Q: What is the target?

A: Thiopurine S-methyltransferase, an enzyme that methylates thiopurine drugs.

Q: Here is its sequence: MNKDFWSLRYQKGNTGWDIGNISTPLKEYIDHLHKKELKILIPGAGNSYEAEYLFEKGFKNIWICDIAKEPIENFKKRLPEFPESQILNRDFFELKDQFDLILEQTFFCALPVNFRENYAKKVFELLKVNGKISGVLFDFPLTPDGPPFGGSKEEYLAYFSPYFKINTFERCYNSINPRQGKELFFNFSKK

And the starting 64-residue minibinder: MVTFEELKKMDLEESDEEVAKMTREEFDELYSELANEGGKFPSLISLFASRFMRFFDEYLEELQ

Folding the sequences together gives this model.
């Protein structure tokens, strides 16, 4: 998540999760999670506000993964009580583990199109039996020169349907500006 | 500005440091070159994807 986007939200003087840098669709999804013991991975999210939100709601088994050191250092400064053993300074594509839930936001759209199938395969490998991936994907035209690379619901189904049952895949009604009309909320189960 | 040829030769620690300090313009140019390599440099892909977060809102505003 880009820092400039979140900085505008803080200009209103709010300091809680309602105005923080967590995506509104993801905040709403997390608010309906009841099992605090779920083993949750957030890929590409070393400076994750979603991880911080989960932690403050009492989830104890939260794992963040980022290959880059700087976002991890920033996260540790923001939330020093977060268990350091659950911060993976590793390449997501090289992880070997099993999770109940993977939360996705903005990492997928940062990947070149030819890595999208690799992403779907890796998520499949990282999920336990009955595990799920949930989050947001972005619905806007492909850009030729860089991220966010964009895509469409039909394209995303082609990458994920071989590996996942599609439980929910709908346009978000609760997106924050400037994301209105561009987010697709999804929840997929490992086949 | 570091070149794509130089970046390809760096180890992970060197690459991480260089990617972390890129301007938006450097990032766009180098990621375009990297994306055209068909997935040959997976660690660099992961680094650039991680760095993308810093520029995300700028990209969205340009699409509108």
């Amino acid at each position: 998540m880009n820092k400039d986007f979140w900085s505008l939200r803080y200009q209103k003087g709010n300091t809680g999760w309602d105005i923080g840098n967590i995506s509104t669709p993801l905040k709403e999804y997390i608010d309906h999670l009841h099992k605090k013991e779920l083993k949750i991975l957030i890929p590409g999210a070393g400076n994750s506000y979603e991880a911080e939100y989960l932690f403050e709601k009492g989830f104890k088994n939260i794992w963040i993964c980022d290959i880059a050191k700087e976002p991890i250092e920033n996260f540790k400064k923001r939330l020093p009580e977060f268990p350091e053993s659950q911060i993976l300074n590793r390449d997501f594509f090289e992880l070997k583990d099993q999770f109940d839930l993977i939360l996705e936001q903005t990492f997928f759209c940062a990947l070149p199109v030819n890595f999208r199938e690799n992403y779907a395969k890796k998520v499949f490998e990282l999920l336990k039996v009955n595990g799920k991936i949930s989050g947001v994907l972005f619905d806007f035209p492909l850009t030729p020169d860089g991220p966010p690379f964009g895509g469409s619901k039909e394209e995303y189904l082609a990458y994920f349907s071989p590996y996942f049952k599609i439980n929910t895949f709908e346009r978000c009604y609760n997106s924050i500006n400037p994301r209105q009309g561009k987010e697709l909320f999804f929840n997929f189960s490992k086949k | 500005m570091v070149t794509f040829e130089e970046l390809k030769k760096m180890d992970l620690e060197e690459s991480d440091e260089e990617v972390a300090k890129m301007t938006r313009e450097e990032f766009d140019e180098l990621y375009s070159e990297l994306a055209n390599e068909g997935g040959k440099f997976p660690s660099l892909i992961s680094l650039f994807a991680s760095r993308f977060m810093r520029f995300f809102d700028e990209y969205l505003e340009e699409l509108q």

Where do they meet?

A: Binder helix 4 lies across target Ile67, Phe107, Ala110 and Pro148, with helices 2 and 3 alongside. All structures and binding effects here are predicted, not measured. Each round is compared with the parent, the best design so far.

Q: Is binding preserved, improved or reduced following S46L+F56M+E61R?

A: Predicted to be preserved, and the parent stays. On helix 4, Leu46 trades a hydrogen bond to target Asp91 for packing against Phe93 and Phe107. Met56 loses target Cys109 and Arg179, while Arg61 reaches Pro178. Gains and losses may cancel.

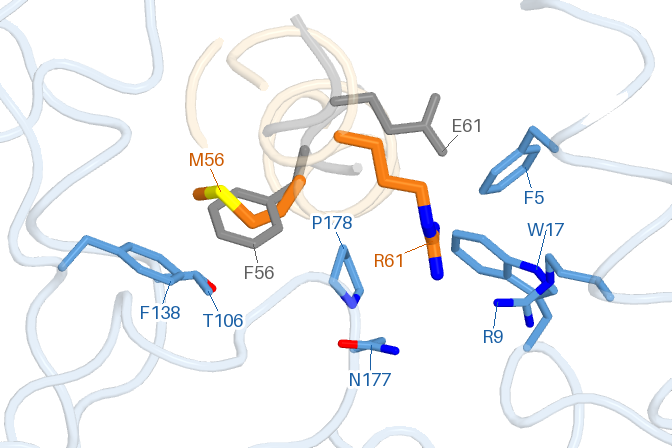
F56M and E61R near target Thr106, Phe138 and Pro178, with old side chains gray, new ones orange and target residues blue. Here and below, any dashes link polar atoms that lie close in one sampled model; some don't hold up in repeat predictions, and the text doesn't count them.

Q: Is Y31V+M53V+F56R worth making?

A: Probably not; predicted binding falls sharply. Val31 cannot make tyrosine's hydrogen bond from helix 3 to the target's Ala110 backbone, and Arg56 may be repelled by target Arg179. Val53 meets target Gly46, and the binder shifts.

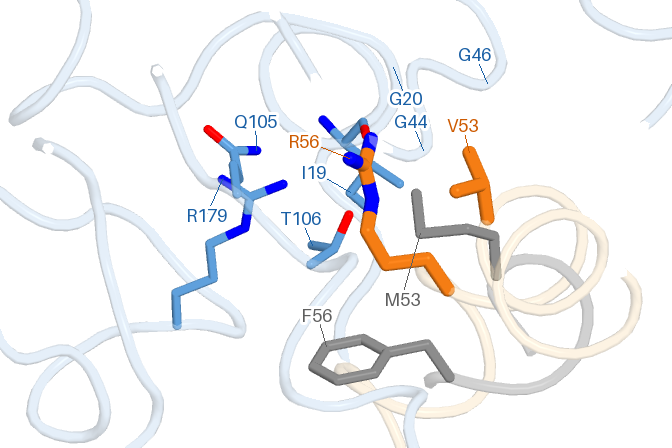
F56R and M53V near target Gly46, Thr106 and Arg179.

Q: True or false: D16S+S50Y+F52Y binds about as well as the parent?

A: False; it is predicted to bind far worse. In the parent, Asp16 and Ser50 hydrogen-bond to the target's Lys69 backbone and Asp66, and Phe52 rests against Pro147 and Pro148. Tyrosines might crowd these spots, but the variant cannot be placed reliably.

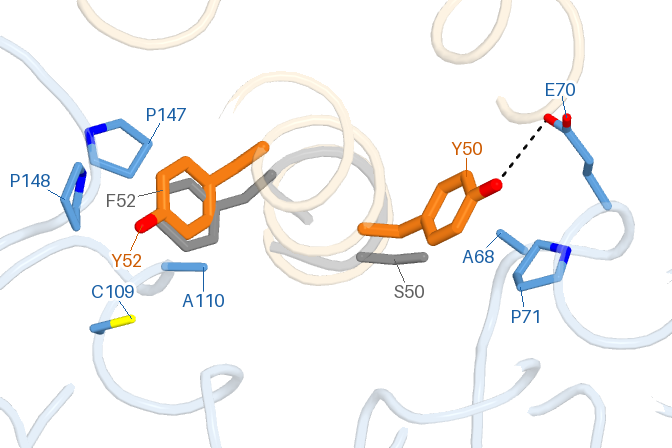
F52Y and S50Y near target Ala68, Ala110 and Pro147.

Q: What verdict would you give S32H+S46I+F56W?

A: Unfavourable; modelled binding goes down. His32 only grazes the target. Ile46 gains aromatic neighbours but sacrifices the hydrogen bond to target Asp91, and Trp56 exchanges target Cys109 and Arg179 for Pro148. No mutation can be singled out.

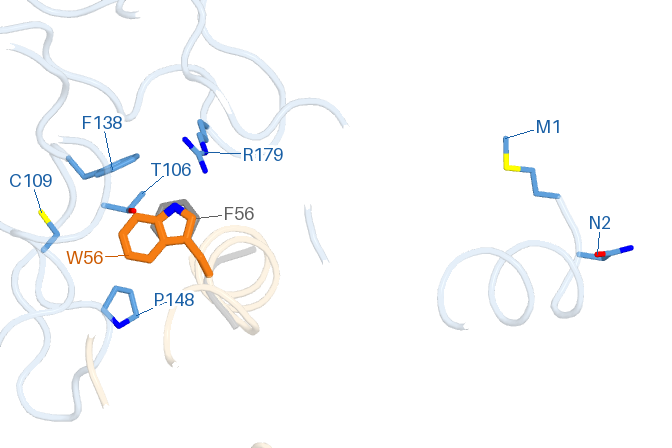
F56W near target Thr106, Phe138 and Pro148.

Q: Does A35Q+F55V+L60H bring stronger binding than the parent's?

A: No, predicted binding weakens greatly, with no dependable placement. Polar side chains replace Ala35 and Leu60, which lie against target Pro112 and Phe140. Phe55 has no lasting target contact and might instead support the binder's fold.

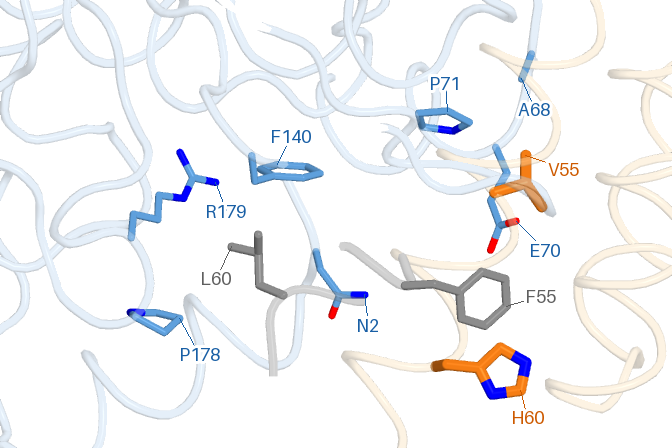
L60H and F55V, overlaid on the parent's pose, near target Phe140, Pro178 and Arg179.

Q: Does F27Q+M53R+L63K reduce affinity?

A: Yes, predicted affinity drops steeply. Arg53 gains hydrogen bonds and a salt bridge to target Glu50, and Lys63 pairs with target Asp145, but Gln27 and binder Tyr59 lose target Pro147. The new bonds may not repay the lost packing and the cost of stripping water from charges.

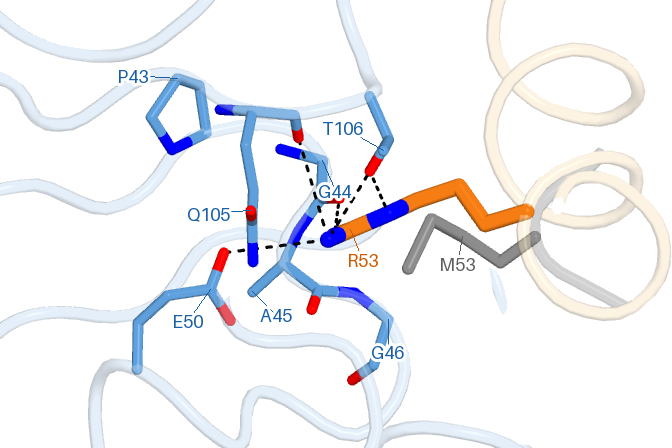
M53R near target Gly44, Glu50 and Thr106.

Q: Does L12E+S46T+L47I preserve, improve or reduce binding?

A: It greatly reduces computed binding. Glu12, on helix 2, nearly loses target Ile67, and Ile47 loses Ala68, although Thr46 keeps the bond to Asp91. A charge probably suits this nonpolar patch less than leucine does.

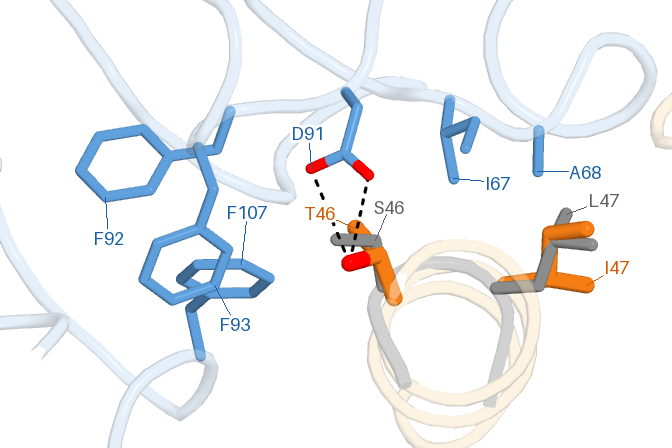
S46T and L47I near target Ile67, Ala68 and Asp91.

Q: How about L47P+A49S+F52M? Worth it?

A: Probably not; a large loss is predicted, and no clear bound arrangement emerges. All three original residues pack against the target, at Ile67, Phe107 and Pro147 among others. Proline may also disrupt helix 4, since it lacks a backbone hydrogen-bond donor.

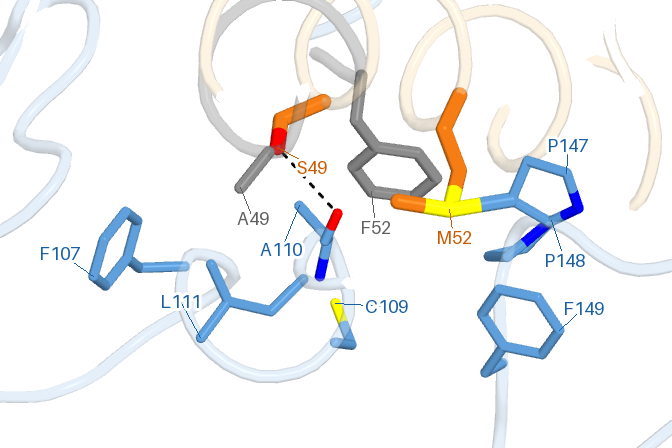
F52M and A49S near target Phe107, Ala110 and Pro148.

Q: Claim: Y31V+F56K+Q64Y and the parent bind about equally. True or false?

A: False; expected binding is far worse, and the binder's position is uncertain. Gln64 is peripheral in the parent. Removing Tyr31 while making position 56 positive echoes the second round, though those effects remain unseparated.

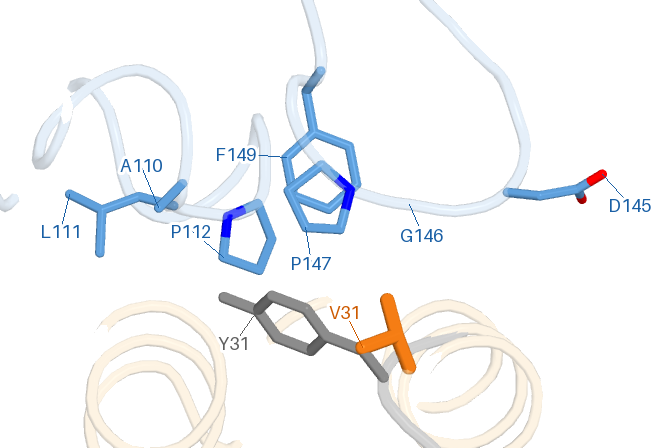
Y31V, overlaid on the parent's pose, near target Ala110, Pro112 and Pro147.

Q: Your verdict on P42G+S43A+F55I?

A: Strongly unfavourable for predicted binding, with no trustworthy structure to explain why. The parent's Pro42 touches target Phe115, while Ser43 and Phe55 offer little contact. Glycine might remove that packing and loosen helix 4.

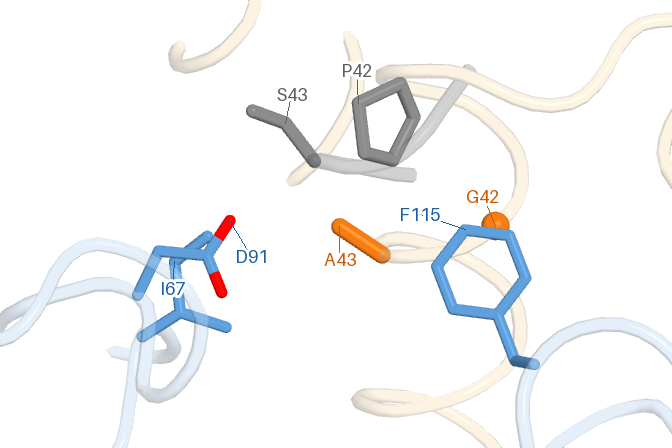
S43A and P42G, overlaid on the parent's pose, near target Ile67, Asp91 and Phe115.

Q: Does G39M+S43K+R54L strengthen binding?

A: Yes, stronger binding is predicted, and this becomes the parent. Met39 reaches from helix 3 to target Asn114 and Phe115, which glycine hardly touches. Lys43 forms a salt bridge with target Glu94, while Leu54 gives up one with Glu70 to rest on target Gly46. Longer side chains at 39 and 43 plausibly engage unused surface, but credit belongs to the set.

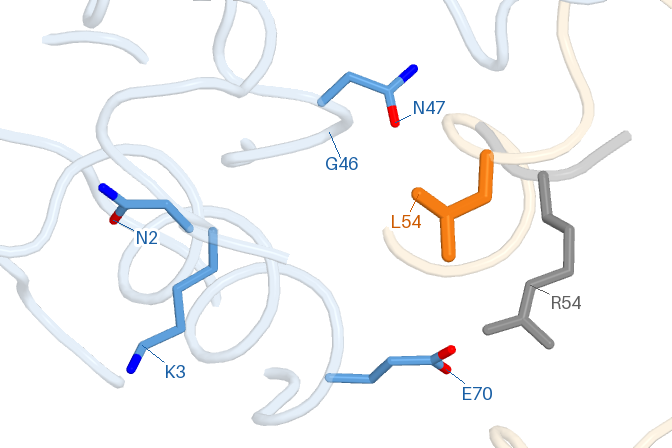
R54L near target Gly46, Asn47 and Glu70.

Q: Does R51K+L60D+L63Q lower affinity?

A: No, it raises predicted affinity, and all three carry forward. On helix 4, Lys51 keeps arginine's salt bridge to target Glu70. Asp60 sheds some packing but pairs with target Arg179, taking over from binder Asp57, while Gln63 leaves Phe140 and Pro148. Binder Leu54 also gains target Glu70 and Pro71. A better-placed charge may outweigh the lost packing.

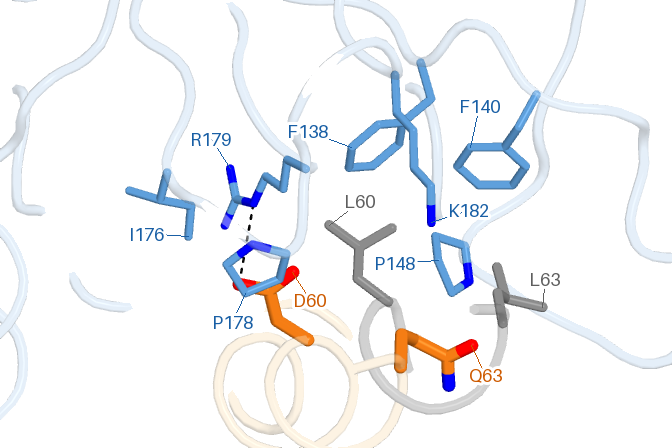
L60D and L63Q near target Phe140, Pro178 and Arg179.

Q: Is binding preserved, improved or reduced after A35I+A49E+D60Y?

A: Much reduced, by prediction. The binder shifts, Ile35 loses target Pro112, and Tyr60 forfeits the salt bridge to Arg179. Glu49 puts a charge against nonpolar target Ala110 and Leu111, probably a poor match.

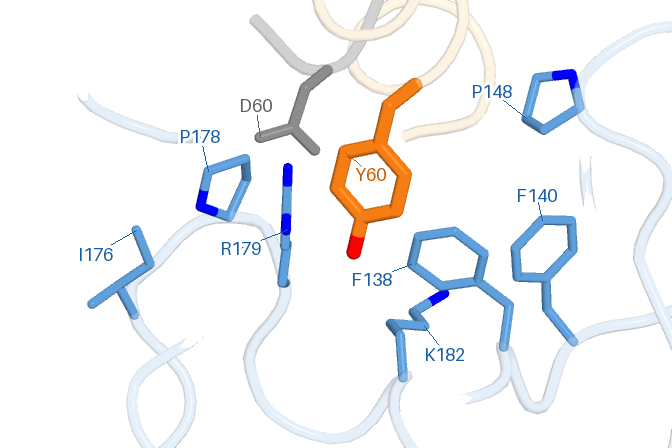
D60Y near target Phe138, Pro178 and Arg179.

Q: Would S46D+F56I+D60G be worthwhile?

A: Probably not; binding is expected to fall heavily, and the model finds no convincing fit. Judging from the parent, Asp46 could repel target Asp91, Ile56 removes a ring beside Phe138, and Gly60 cannot pair with Arg179.

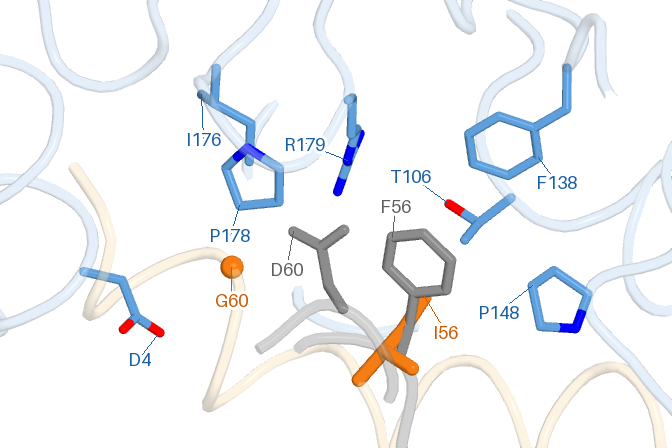
F56I and D60G, overlaid on the parent's pose, near target Thr106, Phe138 and Arg179.

Q: True or false: A20K+S50N+M53V roughly matches the parent?

A: False; modelled binding is worse. Lys20 still touches target Glu70, but Asn50 loses serine's hydrogen bond to Asp66. The shorter Val53 gives up methionine's packing on target Gly44, Thr106 and Phe107. Either loss could matter.

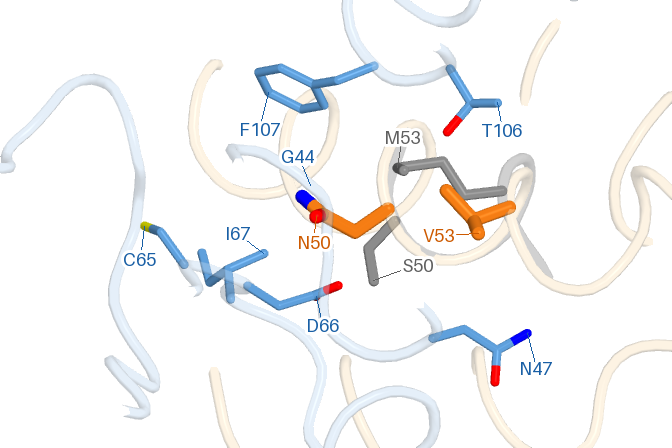
S50N and M53V near target Gly44, Asp66 and Phe107.

Q: How would you judge S32N+A49Q+L54F?

A: Unfavourable; predicted binding goes far down. Asn32 stays marginal, Gln49 adds a hydrogen bond to the target's Phe107 backbone, and Phe54 swaps target Gly46 for Asn74. These contacts do not explain the drop, though crowding at position 49 is possible.

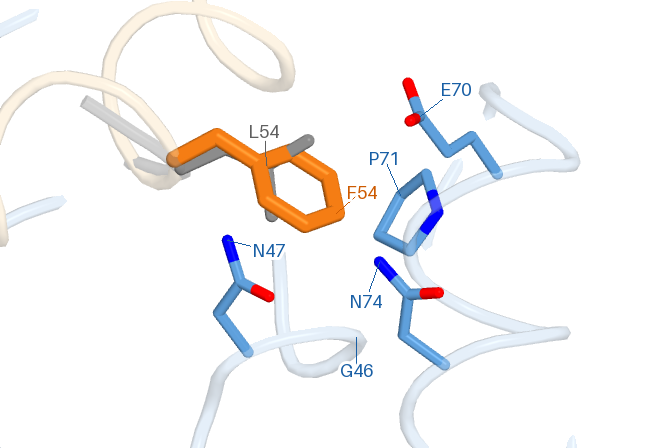
L54F near target Glu70, Pro71 and Asn74.

Q: Which design is best overall?

A: The one carrying G39M+S43K+R51K+R54L+L60D+L63Q, predicted to bind better than the start, with a confidently modelled interface: MVTFEELKKMDLEESDEEVAKMTREEFDELYSELANEGMKFPKLISLFASKFMLFFDEYDEEQQ

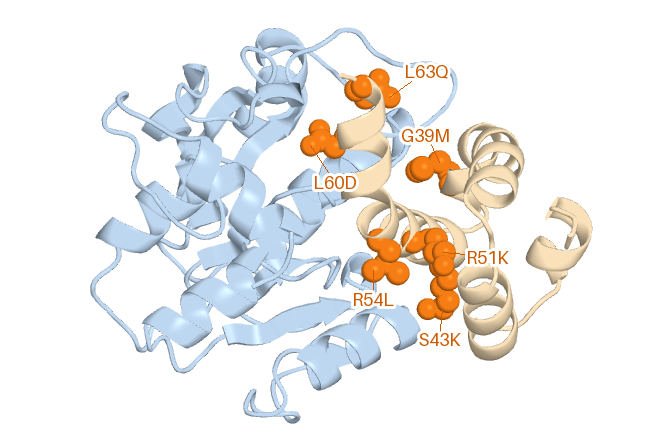
The final complex, with the target pale blue, the binder pale orange and side chains that differ from the start as orange spheres.

Q: What does this target want from a binder?

A: The predictions favor a nonpolar core: aromatic Tyr31, Phe52 and Phe56 around the target's Pro147–Pro148 loop, Leu12 and Leu47 on target Ile67, and small Ala49 and flexible Met53 by target Phe107. Binder Ser46 and Ser50 supply hydrogen bonds to Asp91 and Asp66.

Around that core, they favor hydrophobic Met39 and Leu54 plus complementary charges: binder Lys43, Lys51 and Asp60 facing target Glu94, Glu70 and Arg179, respectively.

They disfavor designs that shrink Tyr31, enlarge Ala49 or Ser50, put proline mid-helix, or place like charges beside target Arg179 or Asp91. Because the mutations come in groups, each single-position preference remains an inference.